Designing a minibinder for a DUF4920 domain-containing protein

The target is a bacterial DUF4920 domain-containing protein: MKRFVLFLLLSVVFIFNSHSQEGVKYGKKLVLKEKTQISELFKNPKKYVGKTVQVEGLIVKVCEKRGCWIDIVSDKEFEKIRLKVDDGVIVFPMEEKGKKIIAEGVFEALVYTKEDLIEQGEHMAKEYGTKFDPKTITKGKTEYRLKGLGAVVN

The starting minibinder is: GLAEVLREEIRRSGEAQEILRAYQKLRREGWNEEAKRNFNRQLSAFFRRLRQRLKDQYPRQEFYAQADMLLDELQ

Backbone model:
Amino acid sequence: MKRFVLFLLLSVVFIFNSHSQEGVKYGKKLVLKEKTQISELFKNPKKYVGKTVQVEGLIVKVCEKRGCWIDIVSDKEFEKIRLKVDDGVIVFPMEEKGKKIIAEGVFEALVYTKEDLIEQGEHMAKEYGTKFDPKTITKGKTEYRLKGLGAVVN
Amino acid sequence: GLAEVLREEIRRSGEAQEILRAYQKLRREGWNEEAKRNFNRQLSAFFRRLRQRLKDQYPRQEFYAQADMLLDELQ
């Protein structure tokens, strides 16, 4: 009876220690040894486009519908990068908002012409019943994001 | 916590309240990308000044992550 009680206490301690120190893993195992600052990606995007990078930061937004993207805060204030995964490959639960992430993904450039942005704005306005003024679109845009491969959230 | 500190600082600030009221008025009139950009610029500047007043009381990353989440919530 005494040894059985001691064994249960040791089991409880082990469970708590294991649970408190392990991050939640998503997707593929992280393989890069060095992290790239998110601000460096935006400062020199041509250097990184098409390459796999490892970044870290706090999660400030999670997609409410299917959890297929998150926004990660940069080391530069009010700068953030979206990490997007293919539908059903990784699902980030809403509870990850506010937590620290280490993520690997392919840095992508999404190039939109002026016409692309006008068509997108008109489509969104029709779909959601909102107003859109195409005159507010004066030029094209390049957006950057990560195609997510794997992550650990603590 | 920090989230409550930031909410209280916005509530007490006449500048922040003016920024909020101006944005909310335009938002009620419909979609306005320029109003959204102006709101983001103005409130971000408010948070930068606030962090300076609070000095290094909060880690930079934690402060701006909370400020960004609050800014997104207020949009």
């Amino acid at each position: 009876m005494k040894r059985f009680v001691l064994f249960l206490l040791l089991s409880v301690v082990f469970i708590f220690n294991s649970h408190s120190q392990e991050g939640v893993k998503y997707g593929k195992k992280l393989v890069l040894k060095e992290k790239t600052q998110i601000s460096e990606l935006f400062k020199n995007p041509k250097k990184y486009v098409g390459k796999t990078v490892q970044v870290e930061g706090l999660i400030v937004k999670v997609c409410e519908k299917r959890g297929c993207w998150i926004d990660i805060v940069s080391d530069k204030e009010f700068e953030k990068i979206r990490l997007k995964v293919d539908d059903g490959v990784i699902v980030f639960p809403m509870e990850e908002k506010g937590k620290k992430i280490i993520a690997e993904g392919v840095f992508e450039a999404l190039v939109y012409t002026k016409e692309d942005l006008i068509e997108q704005g008109e489509h969104m306005a029709k779909e959601y019943g909102t107003k859109f003024d195409p005159k507010t679109i004066t030029k094209g845009k390049t957006e950057y994001r990560l195609k997510g491969l794997g992550a650990v959230v603590n | 916590g920090l989230a409550e500190v930031l909410r209280e600082e916005i509530r007490r600030s006449g500048e922040a309240q003016e920024i909020l009221r101006a944005y909310q008025k335009l938002r009620r009139e419909g979609w306005n990308e320029e109003a959204k950009r102006n709101f983001n610029r103005q409130l971000s500047a408010f948070f930068r000044r606030l962090r300076q007043r609070l000095k290094d009381q909060y880690p930079r990353q934690e402060f701006y992550a909370q400020a960004d989440m609050l800014l997104d919530e207020l949009q």

Every structure and verdict here comes from computed predictions rather than from measurement.

In helix 3, binder R48 lies against target E77 and F78, forming a salt bridge with E77. What is your verdict on R48Y: a help, a hindrance, or neither for predicted binding?

Prediction: A major hindrance. The mutant has no reliable placement on the target, probably because tyrosine cannot supply the positive charge that pairs with E77.

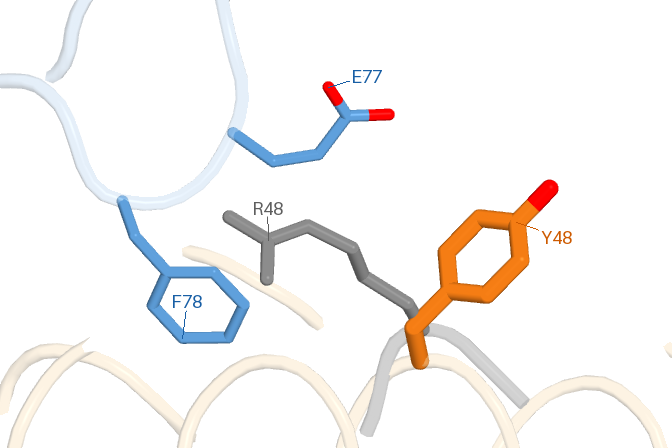
R48Y beside target E77 and F78, with the old side chain gray, the new one orange and target residues blue. In every panel, a dashed line is a polar contact in that particular model; some don't hold up in repeat predictions, and the text doesn't count them.

In helix 4, binder Y64 also rests on target E77 and F78. True or false: Y64K strengthens predicted binding.

Prediction: False; it gets far weaker, and no dependable complex emerges. A flexible, charged lysine is presumably a poor replacement for a broad ring against F78.

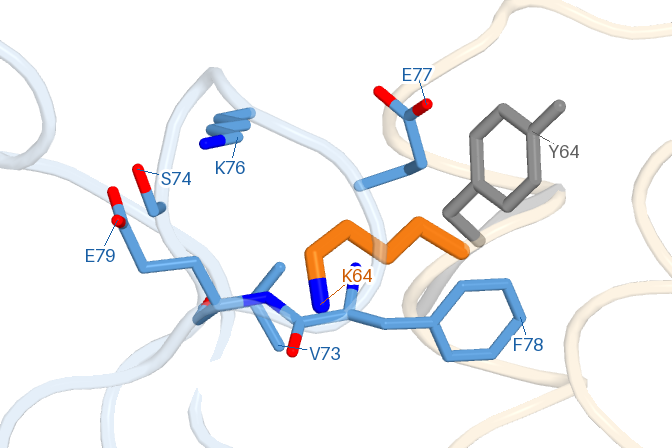
Y64K overlaid on the earlier pose, near target E77, F78 and their neighbors.

Binder D68, in helix 4, makes a salt bridge with target K80. Quick check on D68M: predicted gain, loss, or wash?

Prediction: Gain, and this mutant becomes the current lead. M68 gives up the bridge but stays against K80 and reaches target V73 and F78. Covering these nonpolar surfaces seems worth more than the charge pair.

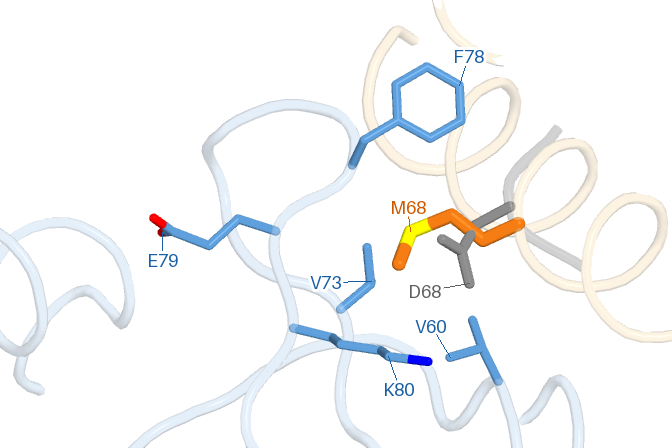
D68M among target V73, F78 and K80.

Next door, binder M69 touches target V60 and K97. Would you expect M69Q to help binding, hinder it, or do neither?

Prediction: It hinders severely, leaving the binder's position uncertain. Glutamine has a similar length, but its polar amide likely suits neither the valine nor the hydrocarbon stem of the lysine.

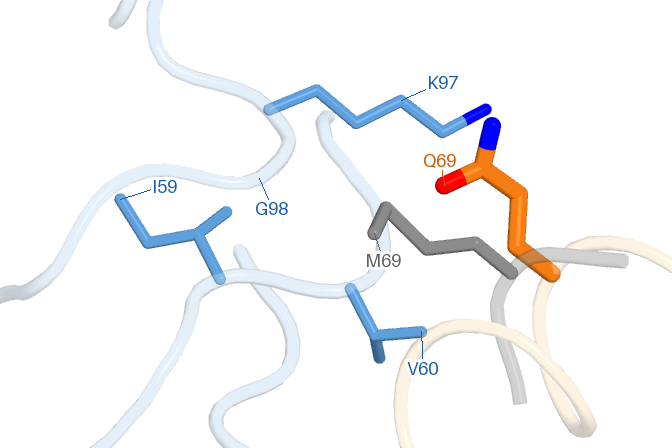
M69Q near target V60, K97 and G98.

Binder S44, in helix 3, meets target F78, while Y64 meets target E77 and F78, and M69 meets target V60 and K97. True or false: S44I, Y64A and M69V together improve modelled binding.

Prediction: False; it weakens. I44 and A64 keep their partners, but V69 retains only V60. The binder shifts, gaining salt bridges from R51 to target E77 and from D72 to target K97, while R60 loses its hydrogen bond to target D75 and L71 leaves F78. Smaller side chains at 64 and 69 may fill the interface less well, though no substitution is isolated.

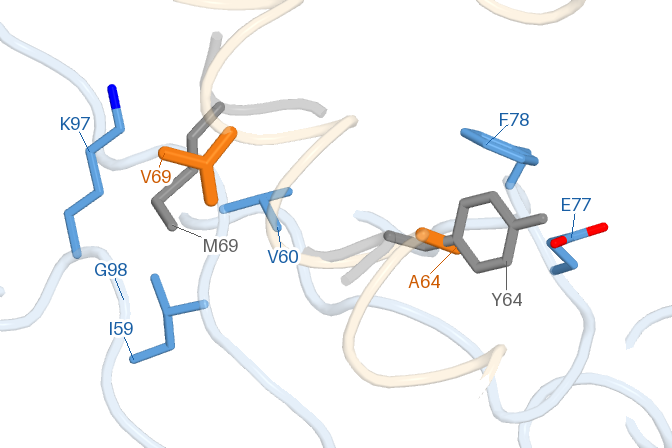
M69V and Y64A with target V60, E77, F78 and K97.

Return to binder R48, with its contacts to target E77 and F78. R48P: gain, loss, or wash for computed binding?

Prediction: A heavy loss, with no trustworthy arrangement of the pair. Proline removes the charge and, lacking a backbone amide hydrogen, may also disrupt helix 3.

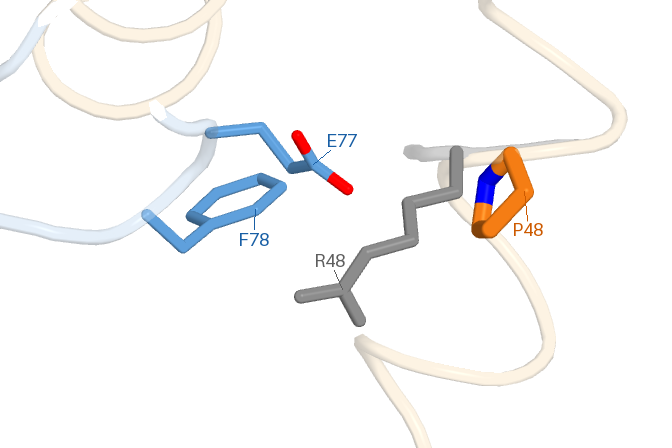
R48P superimposed on the earlier pose beside target E77 and F78.

Along binder helix 4, Q61 grazes target G57, L58, V73 and S74, L71 touches target F78, and D72 pairs with target K61. Your verdict on Q61F, L71M and D72Y together: a predicted help, hindrance, or neither?

Prediction: A large hindrance, and the mutant cannot be placed with confidence. Losing the K61 salt bridge is a plausible cause, but so is the bulk of two new rings.

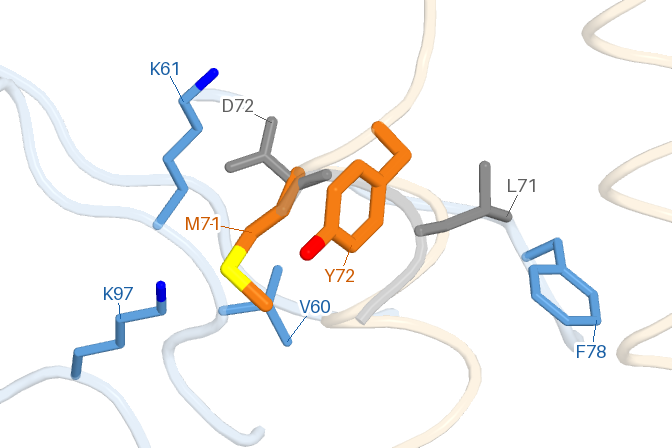
D72Y and L71M laid onto the earlier pose, near target K61 and F78.

Binder R48 bridges to target E77, while in helix 4, E62 skims target L58 and A65 sits against it. True or false: combining R48M, E62M and A65V strengthens predicted binding.

Prediction: False; it is much weaker, with no convincing complex. This fits the earlier cost of replacing R48, although the other substitutions may contribute.

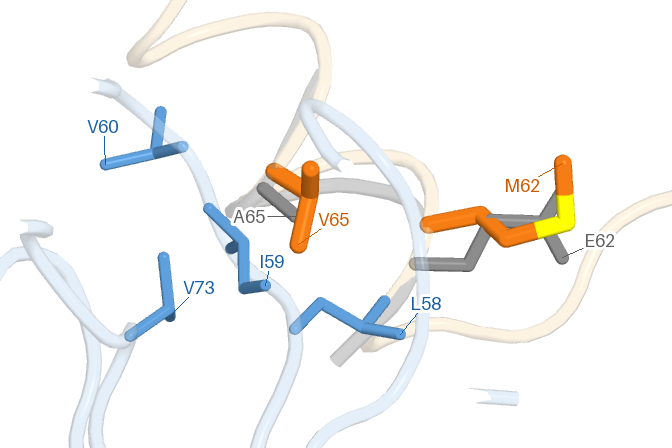
A65V and E62M near target L58, V60 and V73.

Binder A67, in helix 4, presents its methyl group to target F78. Quick check on A67L: expected gain, loss, or wash?

Prediction: A large loss. No clear binding position remains, which suggests that the space beside F78 is too tight for leucine.

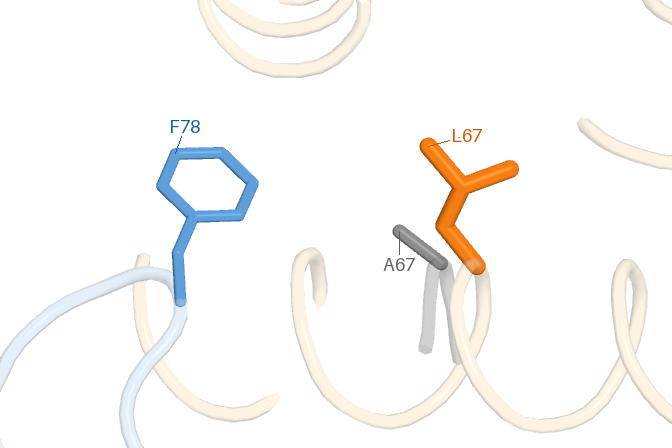
A67L next to target F78.

Binder S44 also borders target F78. Does S44Y help predicted binding, hinder it, or neither?

Prediction: It hinders. Y44 still touches F78, but binder A67 and L71 lose that ring, and M68 loses target V73. New contacts, including a hydrogen bond from binder Q61 to the backbone of target S74, do not compensate. The bulky tyrosine may nudge F78 away from helix 4.

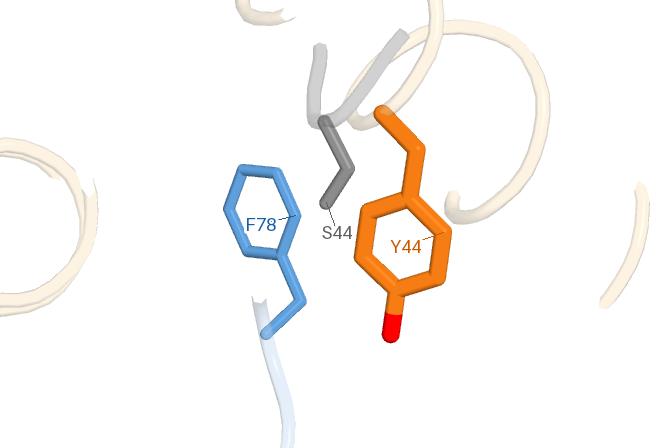
S44Y next to target F78.

Stay with binder S44 and its contact to target F78. True or false: S44E strengthens modelled binding.

Prediction: True; it improves, and S44E joins D68M in the current lead. E44 still lies against F78, and binder loop residue W31 gains a backbone-to-backbone hydrogen bond with target K131. Glutamate's slender stem may fit beside the ring without crowding it, though the local contacts do not explain the new bond.

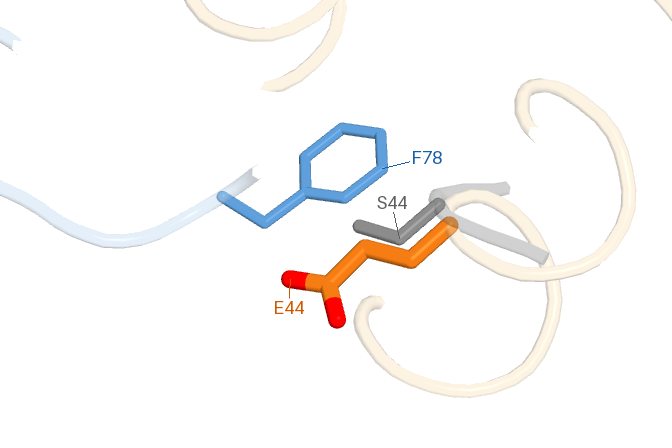
S44E alongside target F78.

Binder E44 and A67 now touch target F78, while R60, in helix 4, bonds to the backbone of target D75 and pairs with target E77. E44Y, R60L and A67L together: predicted gain, loss, or wash?

Prediction: A steep loss, without a credible docked arrangement. Y44 and L67 are each unfavorable alone, and leucine at 60 can make neither of arginine's polar interactions, so all three may contribute.

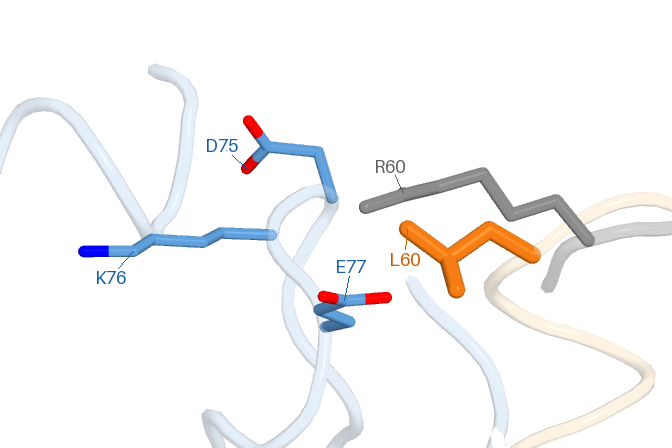
R60L near target D75, K76 and E77.

Binder F46, in helix 3, has no consistent contact with the target. Would you call F46W a help, a hindrance, or neither for computed binding?

Prediction: A serious hindrance; the placement becomes unreliable. Interface contacts do not explain this. The larger ring might disturb the binder's own packing.

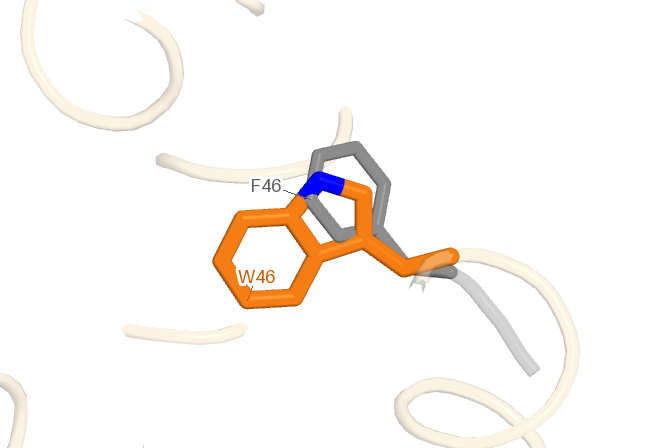
F46W overlaid on the earlier pose, with no target residue close enough to draw.

In the current lead, I10 in helix 1, L43 in helix 3 and L71 in helix 4 all lack lasting target contacts. True or false: I10V, L43M and L71M together strengthen predicted binding.

Prediction: True, and all three enter the current lead. M71 reaches target F78, while V10 and M43 stay off the interface. Binder E29 and G30 take over from W31 in backbone hydrogen bonding to target K131, and W31 now rests against that residue. Binder Q61 loses target L58, and M68 loses target V73. Subtle repacking may seat the binder better, but the credit belongs to the set.

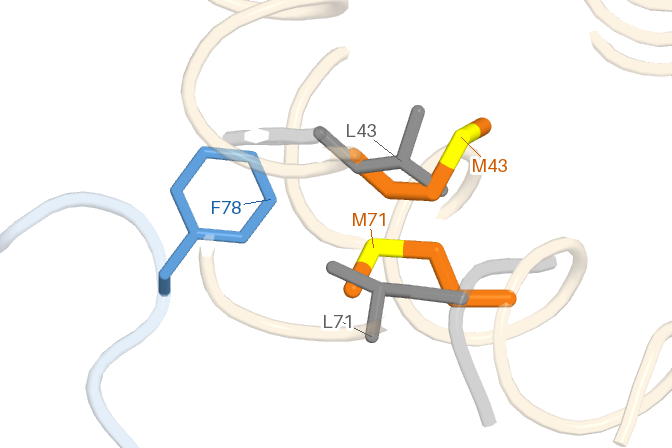
L71M and L43M with target F78.

Binder Q61 now leans on target V73. Quick check on Q61M: modelled gain, loss, or wash?

Prediction: A wash, so the current lead keeps Q61. M61 touches target D75 instead, and binder M68 regains V73, apparently an even trade.

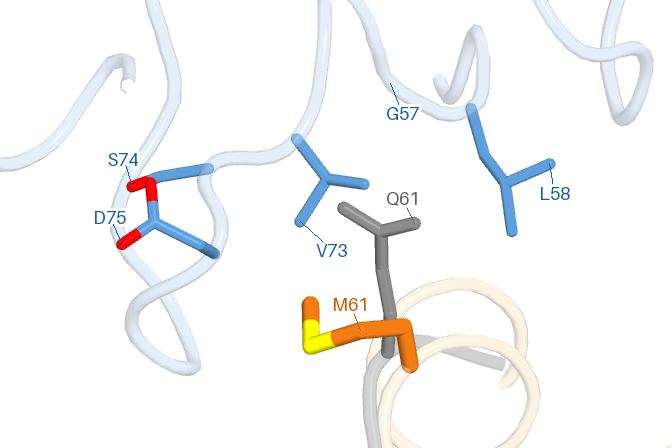
Q61M near target L58, V73 and D75.

Binder F47, in helix 3, just brushes target F78, Q61 touches target V73, and M68 lies on target F78 and K80. Your verdict on F47H, Q61H and M68W together: a predicted help, hindrance, or neither?

Prediction: A major hindrance. H47 has no stable contact, H61 only grazes target L58 and D75, and W68 meets target V60 and F78 but leaves K80. The binder shifts, bringing its F39 onto F78 and losing its contacts with target K131. Tryptophan's bulk may force the move, though the histidines could share the blame.

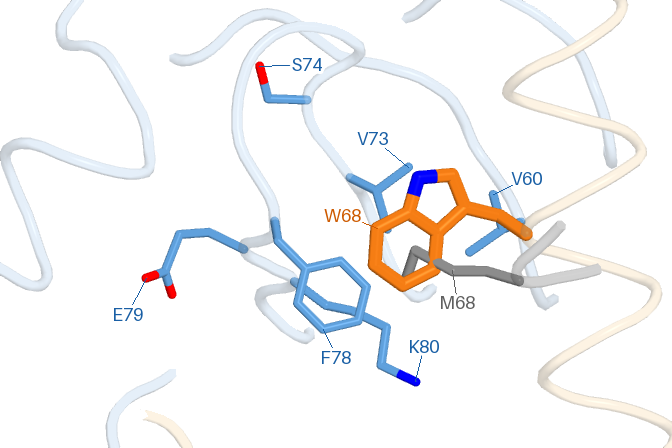
M68W among target V60, F78 and K80.

Binder M71 sits against target F78. True or false: M71W strengthens predicted binding.

Prediction: False; it gets weaker. W71 keeps no regular target contact, and although binder M68 recovers target V73, binder E29, G30 and W31 all release target K131. A large, rigid ring probably cannot fit where methionine bends into place.

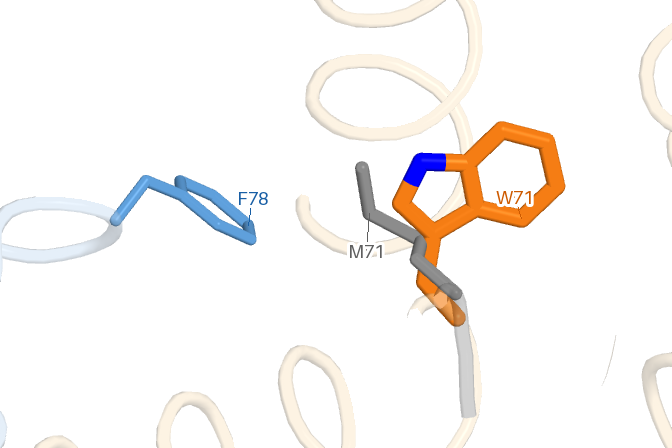
M71W with target F78.

The best design overall carries I10V, L43M, S44E, D68M and L71M. It is predicted to bind far better than the start, with a confidently modelled interface: GLAEVLREEVRRSGEAQEILRAYQKLRREGWNEEAKRNFNRQMEAFFRRLRQRLKDQYPRQEFYAQAMMLMDELQ

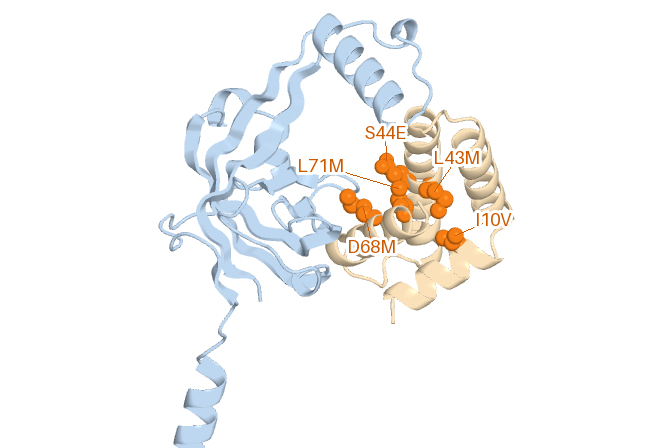
The final complex, with the target pale blue, the binder pale orange and side chains that differ from the start as orange spheres.

So what does this target want? The predictions favor a close fit around its loop residue F78, supplied by binder E44, R48, an aromatic Y64 and flexible methionines at 68 and 71, the last supported as part of a combination. They also favor nonpolar cover for the target's strands, with binder A65 on L58, M69 on V60, and M68 rather than aspartate against K80.

Around that patch, the favored design pairs binder R48 and R60 with target E77, and binder D72 with target K61; the evidence is most direct for R48. Binder residues 29 to 32 add a second foothold on the target loop from T130 to F132, partly through backbone hydrogen bonds.

The predictions argue against removing the charge at binder position 48, putting lysine at 64 or glutamine at 69, and enlarging A67 to leucine. They also disfavor bulky rings at 44 and 71, and tryptophan at 46, even though that position lies off the interface.